# A nanobody against an ArsR-type helix-turn-helix protein

A lone phenylalanine, on a loop near the C-terminus, was the most distinctive residue of this site on the HTH arsR-type domain-containing protein. The site also took in leucine-rich helices, a polar loop and strands bearing charged side chains.

Target sequence: MINQVDFFKCLSDQTRLNILKLVLNKQNICVCELTEQLELSQPKISRHLALLRTHGVLLDERKGQWVYYSLNPDLPVWALDILKVIENDESETRIKQQDQLFITTTCCD

Starting nanobody: EVQLVESGGGLVQTGDSLRLSCAASGSYIRMGLMAWFRQAPGKQRELVARVNLLGTTYYADFAKVRFTISRDTAKQTVYLQMSSLRPEDTAVYYCAVSLRAYDYWGQGTQVTVSS

Structure prediction before any mutation:
Amino acid sequence: MINQVDFFKCLSDQTRLNILKLVLNKQNICVCELTEQLELSQPKISRHLALLRTHGVLLDERKGQWVYYSLNPDLPVWALDILKVIENDESETRIKQQDQLFITTTCCD
Amino acid sequence: EVQLVESGGGLVQTGDSLRLSCAASGSYIRMGLMAWFRQAPGKQRELVARVNLLGTTYYADFAKVRFTISRDTAKQTVYLQMSSLRPEDTAVYYCAVSLRAYDYWGQGTQVTVSS
């Protein structure tokens, strides 16, 4: 079980916060989609994903030649509650992204 | 592996309420982003509402006041409560789940609102 200090360390980076917001919005996202959406290099994204996976914040799953990431549902209730508060604090950006919810990315297929 | 079955559609009158249900079967449904879409004849399919695994909801502008999405994780079911229905709400309503890099769709249920 992740302790509180390690969980907050996972959240104390803007890139990792942005990754988590995208994962919550789509629920299962691949590395190339993250690099496209965040406009960052794949090595930089992969480093942050590795940290989040190692601490058990994200789960990874290989599907074909691609790796997909999703939120770990076994996170303790306090951690999930924190993520919900953080998600609810974002006001305007989510509205523009909502129309694209079920669009399959072409970069991973 | 994932199957979605909508129910609760039908013919109603302007001002009526209607509750749509979508029963989901398959592994990891509680992890999925669940949504309702609608498609009127000759129009593009459009999002009505969605709810993520944390219970956070989003509504299209036309739905914000009159419609409520909810999910029952134990029953693997998502609902759309529609109130104050209008003729422009006439459409086929589709349940959808985004899960494990795939989007799954139900067969749709017809909602017809007469004046």
């Amino acid at each position: 079980m992740i302790n509180q200090v390690d969980f907050f360390k996972c959240l104390s980076d803007q890139t990792r916060l942005n990754i988590l917001k995208l994962v919550l919005n789509k629920q299962n996202i691949c590395v190339c989609e993250l690099t496209e959406q965040l406009e960052l290099s794949q090595p930089k994204i992969s480093r942050h994903l590795a940290l989040l996976r190692t601490h058990g914040v994200l789960l990874d799953e290989r599907k074909g030649q691609w790796v997909y990431y999703s939120l770990n549902p076994d996170l303790p209730v306090w951690a999930l509650d924190i993520l919900k508060v953080i998600e609810n604090d974002e006001s305007e950006t989510r509205i523009k992204q909502q129309d694209q919810l079920f669009i399959t990315t072409t970069c991973c297929d | 592996e994932v199957q979605l079955v909508e129910s609760g559609g039908g013919l109603v009158q302007t001002g009526d309420s209607l509750r749509l249900s979508c029963a989901a079967s398959g592994s990891y449904i509680r992890m999925g982003l669940m949504a309702w879409f609608r498609q009127a004849p000759g129009k593009q399919r459009e999002l009505v509402a969605r709810v993520n695994l944390l219970g956070t909801t989003y509504y299209a502008d036309f739905a914000k006041v009159r419609f409520t999405i909810s999910r029952d994780t134990a029953k693997q079911t998502v609902y759309l409560q529609m109130s104050s229905l209008r003729p422009e709400d006439t459409a086929v309503y589709y349940c959808a789940v985004s899960l494990r890099a795939y989007d799954y769709w139900g067969q749709g249920t017809q909602v017809t609102v007469s004046s």

All structures and binding outcomes here were predicted by computer, and none was measured. Residues are numbered sequentially along each chain, without an antibody numbering scheme. Each mutant carried one or more swaps in the binder and was compared with the parent sequence, the best design up to that point.

## The outer loops and the strands

The first mutant was R30I, in CDR1, where the arginine only grazed target P73. Versus the parent sequence, it was predicted to bind worse. The model could not place it reliably. Target D74 lay nearby, so a positive side chain may have suited this spot better than a hydrocarbon.

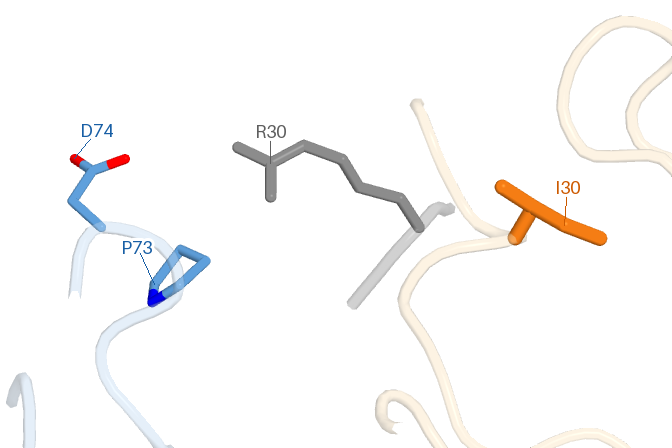
R30I near target P73 and D74, with the old side chain gray, the new one orange and target residues blue. In every panel, a dashed line is a polar contact in that particular model; the description keeps to bonds found in a majority of the models.

Next came R50K+L53H+Y58F+L99I. In CDR2, R50 hydrogen-bonded to target N25, L53 lay against target L71 and Y58 brushed target D99, while L99 in CDR3 brushed target N28. Predicted binding came out weaker than for the parent, with no dependable pose. Lysine's shorter reach or histidine's polarity beside a leucine could have been responsible, but the swaps were not separated.

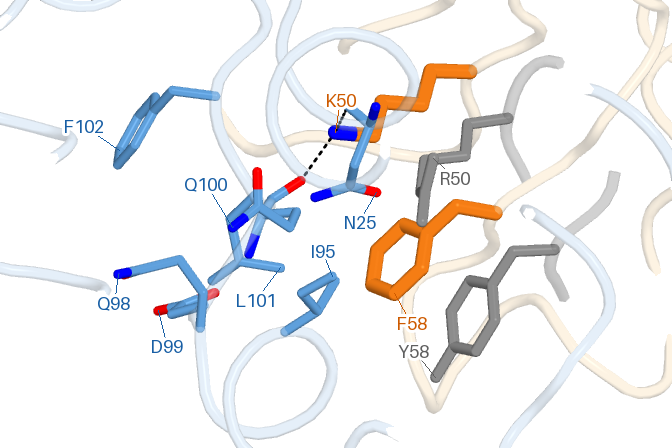
R50K and Y58F, with target N25, I95, D99 and L101.

S98L+D103Y enlarged two CDR3 residues. S98 had skimmed target K26 and Q27, and D103 had rested on target F102. Modelled with the target, this mutant was seemingly a weaker binder, and its placement was uncertain. The added bulk may have been hard to fit.

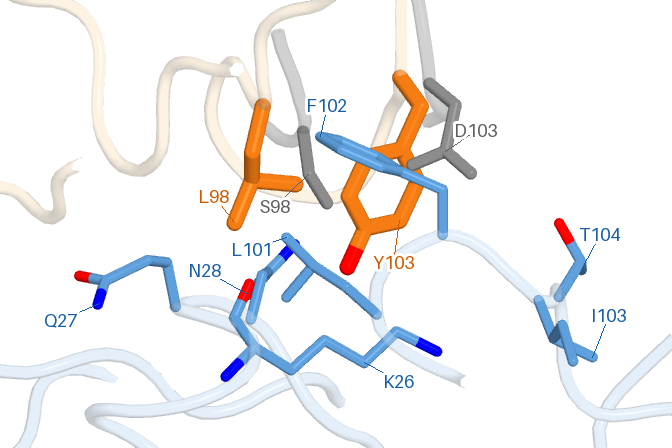
S98L and D103Y laid onto the parent's pose, with target K26, Q27, N28 and F102.

Y58N+R100F+A101G+D103N changed Y58 and much of CDR3. R100 had a salt bridge to target E61 and a backbone hydrogen bond to target N28, A101 lay on target Y68, and D103 on target F102. Per the model, binding moved upward, and this mutant became the parent.

F100 kept the backbone bond and settled against target E61 and K63. G101 made only light contact, N103 stayed on target F102, and N58 met target I95. In CDR1, R30 gained a salt bridge to target D74, M31 reached target L59, and the G32 backbone bonded to target Q27. A flat ring on the strands, beside a flexible glycine, may have repaid the lost bridge to E61, though no swap could be credited alone.

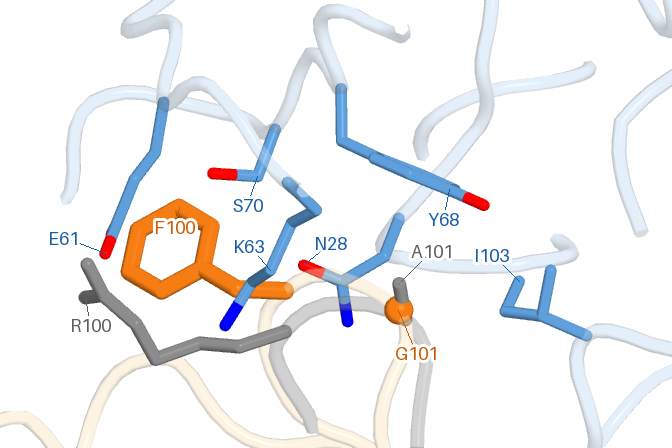
R100F and A101G, with target N28, E61, K63 and Y68.

## The polar loop around target Q27

L33S+R50S shortened two side chains. L33, in CDR1, sat against target Q27 and L101, and R50 bonded to both the side chain and backbone of target N25. The swaps left the predicted hold on the target looser. S33 kept Q27 but lost L101, S50 no longer reached N25, and the CDR1 backbone bonds to Q27 disappeared. The serines were probably too short to support this region.

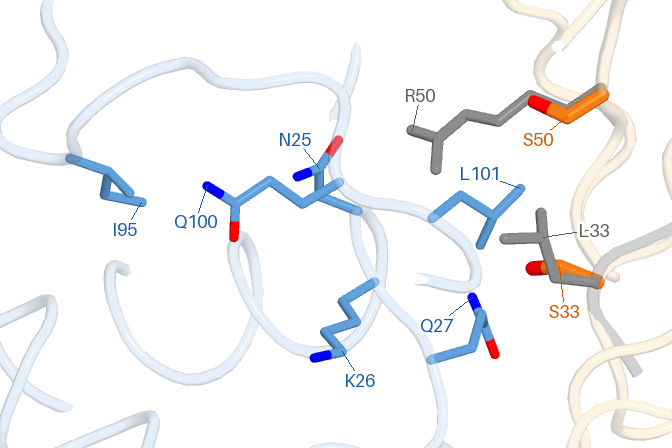
L33S and R50S, with target N25, K26, Q27 and L101.

L33N+N103D put an amide in place of that same leucine and restored a negative charge against target F102. Versus the parent, it was predicted to bind worse, and no trustworthy pose emerged. Asparagine is close to leucine in size, which hinted that nonpolar character mattered at 33, although the aspartate could also have been responsible.

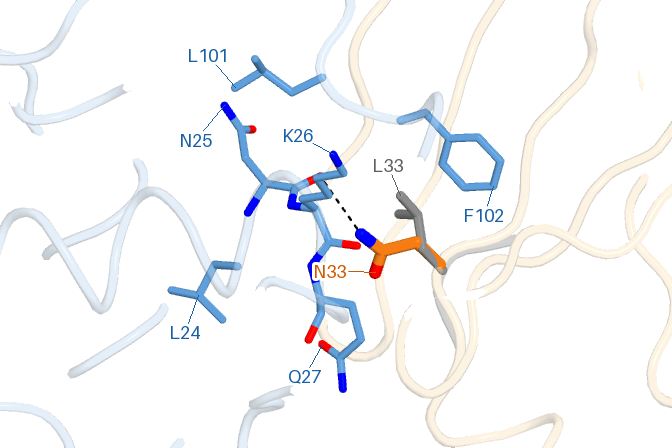
L33N, with target residues L24 to Q27, L101 and F102.

L33I+N103M put nonpolar residues at the same two positions, facing target Q27, L101 and F102. Computed binding came out weaker than for the parent, and the model did not settle on an arrangement. Hydrophobicity alone was apparently not enough. Isoleucine branches close to the backbone and may have fitted poorly, or methionine may have been too long.

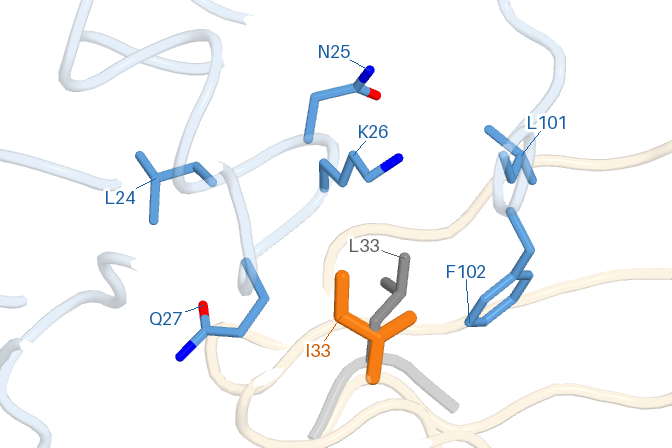
L33I, with target residues L24 to Q27, L101 and F102.

M31L+L33H+N52S+Y102D reached into all three CDRs. On the target, M31 contacted L59, P73 and Q27, L33 contacted Q27 and L101, N52 hydrogen-bonded to E87, and Y102 leaned on K63. In the modelled complex the mutant seemed a weaker binder, with an unreliable pose. So many contacts were disturbed that no single cause stood out.

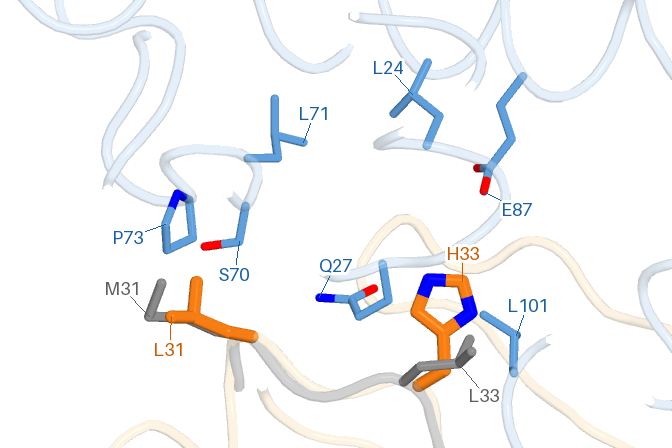
L33H and M31L, with target L24, Q27, P73 and L101.

R50S+Y102F removed the arginine bonded to target N25 and the hydroxyl of the tyrosine on target K63. Per the model, binding moved downward, and the binder's position was left in doubt. The ring at 102 survived, so losing the arginine's long hydrogen-bonding reach was the likelier explanation, though an unproven one.

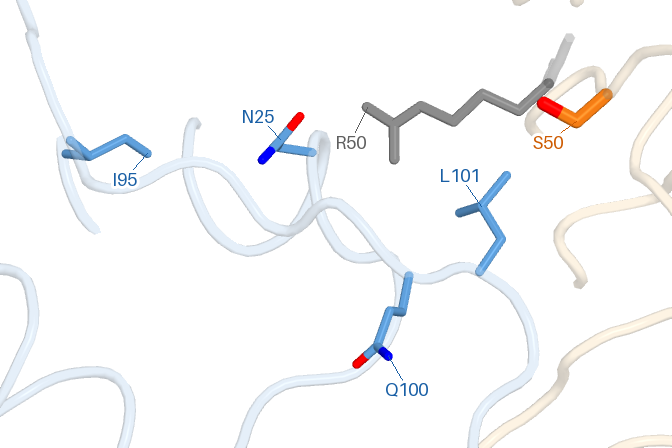
R50S, with target N25, I95, Q100 and L101.

## Around target E61 and E87

Y28K+G55E added charges at the margins. Y28, in CDR1, had no lasting contact with the target, and G55, in CDR2, only grazed target K84. The pair left the predicted hold tighter, and both swaps were carried forward.

K28 formed a salt bridge with target E61, the former partner of R100, whereas E55 still only grazed K84. The backbones of R30 and M31 gained bonds to target Q27 and N28, respectively, while framework L47 lost touch with target I95 and Q98. The new bridge was the most plausible source of the gain, but it was not tested alone.

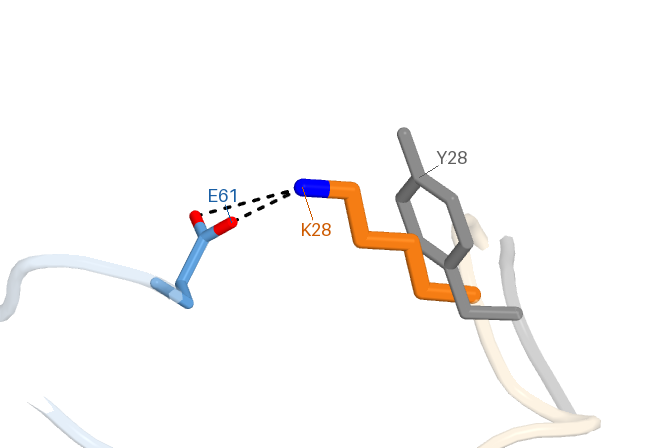
Y28K, with target E61.

T56W replaced a CDR2 threonine that both hydrogen-bonded to target E87 and nestled against it. Versus the parent, this mutant was predicted to bind far worse. It yielded no credible pose. Tryptophan removed the hydroxyl and probably crowded the target helix, suggesting that the position needed a small hydrogen-bonding side chain.

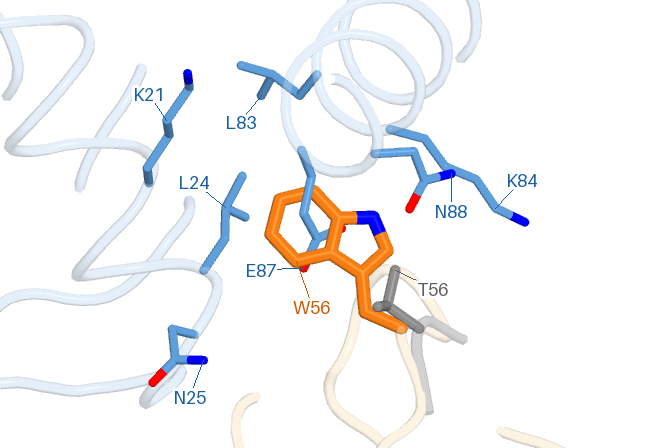
T56W laid onto the parent's pose, with target L24, K84, E87 and N88.

## Where the loop meets the helices and strands

L33F enlarged the leucine that by now touched target Q27 and F102. Predicted binding came out stronger, and the mutant became the parent.

The pose shifted, and the ring lay along target L24, N25, K26 and Q27. The M31 backbone traded its bonds to target Q27 and N28 for one to target S70, while S98 met Q27 and bonded to N28. Even a polar loop offers flat peptide bonds and methylene groups to lie on, and a broad nonpolar ring probably covered these better than leucine had.

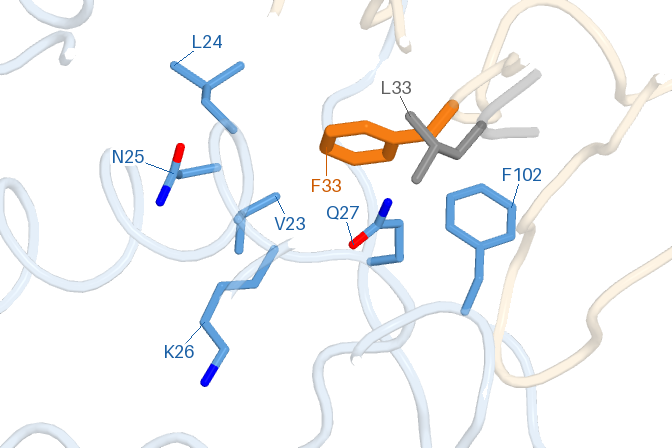
L33F, with target residues V23 to Q27 and F102.

L54F+Y102E altered the tyrosine on target K63 and a CDR2 leucine lodged among target L24, L71, L80, L83 and K84, whose backbone also bonded to K84. The modelled mutant was seemingly a much weaker binder. F54 lost L71, L80 and the backbone bond, as though the ring could not enter the pocket fully. E102 did form a salt bridge with K63, but the bridge from K28 to target E61 vanished.

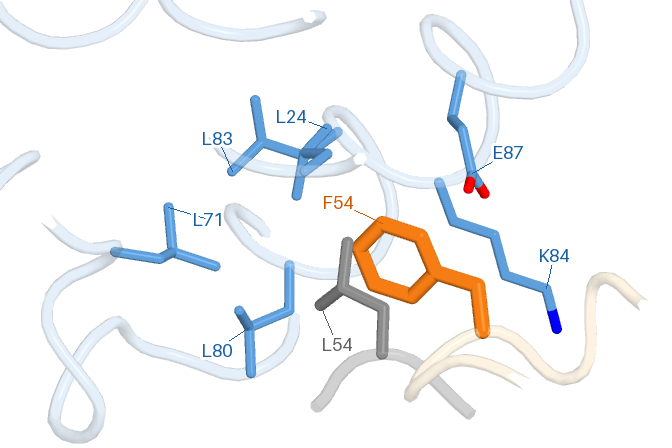
L54F, with target L24, L71, L80, L83 and K84.

F33L+L54I took the ring off target residues L24 to Q27 and put an isomer of leucine into that same pocket. Per the model, binding moved downward. L33 retreated to target F102, and I54 kept its backbone bond but missed target L71 and L83. Undoing L33F probably explained some of the drop, and isoleucine's shape may have added to it.

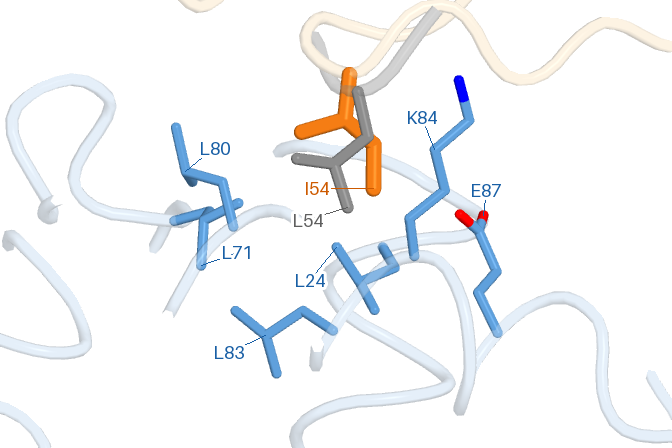
L54I, with target L24, L71, L80, L83 and K84.

F33N+N103Y replaced the ring on the polar loop and an asparagine that now bonded to target N28 and the backbone of target F102, besides resting on F102. It left the predicted hold far looser, with no convincing pose. Asparagine could hardly cover the same surface at 33, and tyrosine may have been too large at 103.

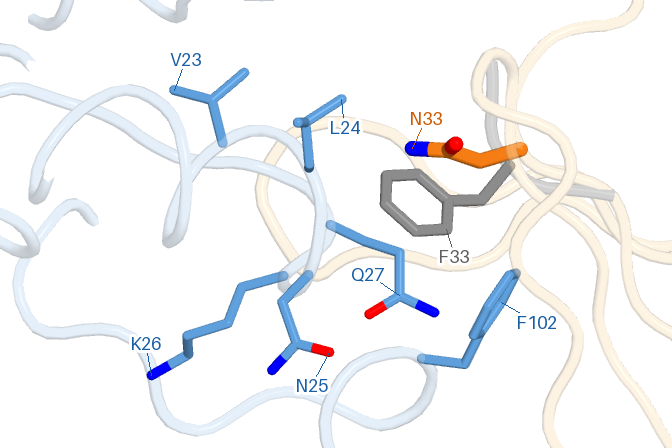
F33N laid onto the parent's pose, with target residues V23 to Q27 and F102.

F100Y+Y102D changed both aromatic residues facing the strands. F100 by then spread over target L59, D60, E61, Y68, Y69 and S70, and Y102 lay on target K63. Versus the parent, the mutant was predicted to bind far worse. Y100 kept E61 and made backbone bonds to target N28 and K63, but left the rest of the patch, perhaps because its hydroxyl was hard to bury. D102 bridged to K63, yet that ion pair evidently did not make up for the losses.

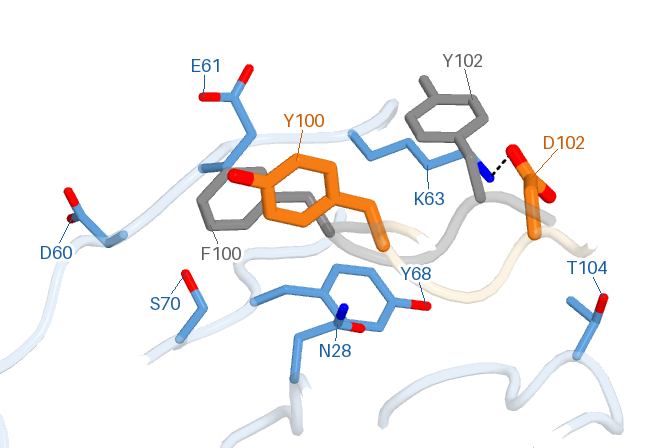
F100Y and Y102D, with target N28, E61, K63, Y68 and S70.

L53I+L99V introduced two beta-branched residues. L53 had touched target L71 and P73, and L99 had only skimmed target N28. Computed binding came out stronger than for the parent, and both swaps were kept. I53 retained L71 alone, the V99 backbone bonded to N28 as S98 lost its bond there, and K28 drew closer to target E61. These small exchanges did not clearly explain the gain.

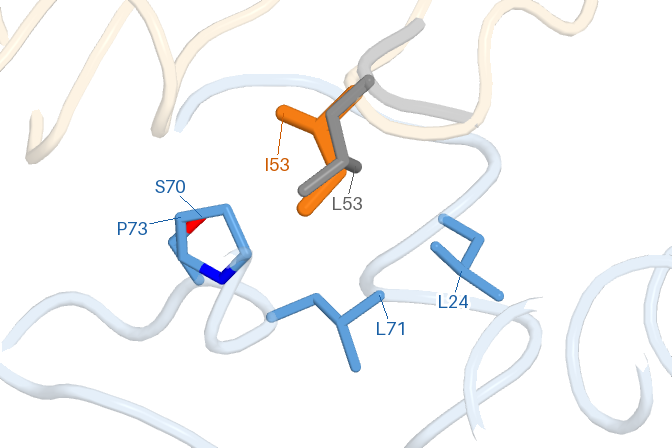
L53I, with target L24, S70, L71 and P73.

## The interface as a whole

That last mutant was the best overall, carrying Y28K+L33F+L53I+G55E+Y58N+L99V+R100F+A101G+D103N. It was predicted to bind far better than the starting nanobody, and its interface was modelled with confidence.

Final sequence: EVQLVESGGGLVQTGDSLRLSCAASGSKIRMGFMAWFRQAPGKQRELVARVNILETTNYADFAKVRFTISRDTAKQTVYLQMSSLRPEDTAVYYCAVSVFGYNYWGQGTQVTVSS

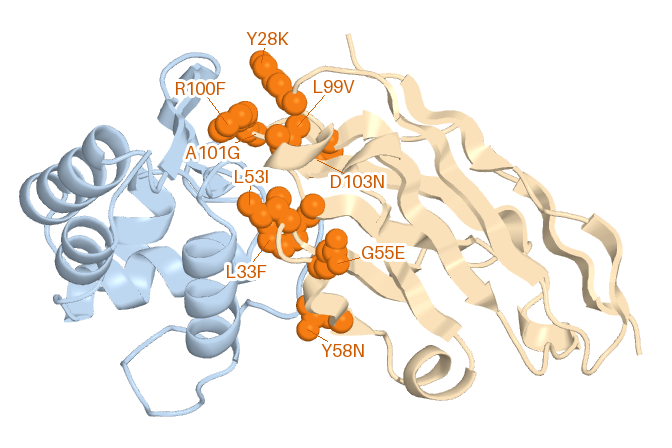
The final complex, with the target pale blue, the binder pale orange and the side chains that differ from the start as orange spheres.

The predictions favored three nonpolar anchors on the binder: phenylalanine at 33 along the target's L24 to Q27 stretch, leucine at 54 in the pocket of target L24, L71, L80, L83 and K84, and phenylalanine at 100, followed by glycine, across the target's strands. Binder M31 and I53 covered the surface around target L59, L71 and P73, and framework F37 met target F102.

Around these, the predictions favored positive side chains at binder 28 and 30 for target E61 and D74, arginine at 50 for target N25, and small hydrogen-bonding residues at 52 and 56 for target E87. The CDR3 backbone and a neutral amide at 103 engaged target N28, with tyrosine at 102 on target K63.

The predictions argued against bulk at binder 56 and, less certainly because those swaps came in combinations, against small or polar residues at 33, shorter ones at 50, reshaping at 54, a hydroxyl at 100 and large side chains at 103. They also disfavored both mutants with an acid at 102 that visibly bridged to target K63, suggesting that a new salt bridge was not worth a dislodged nonpolar anchor.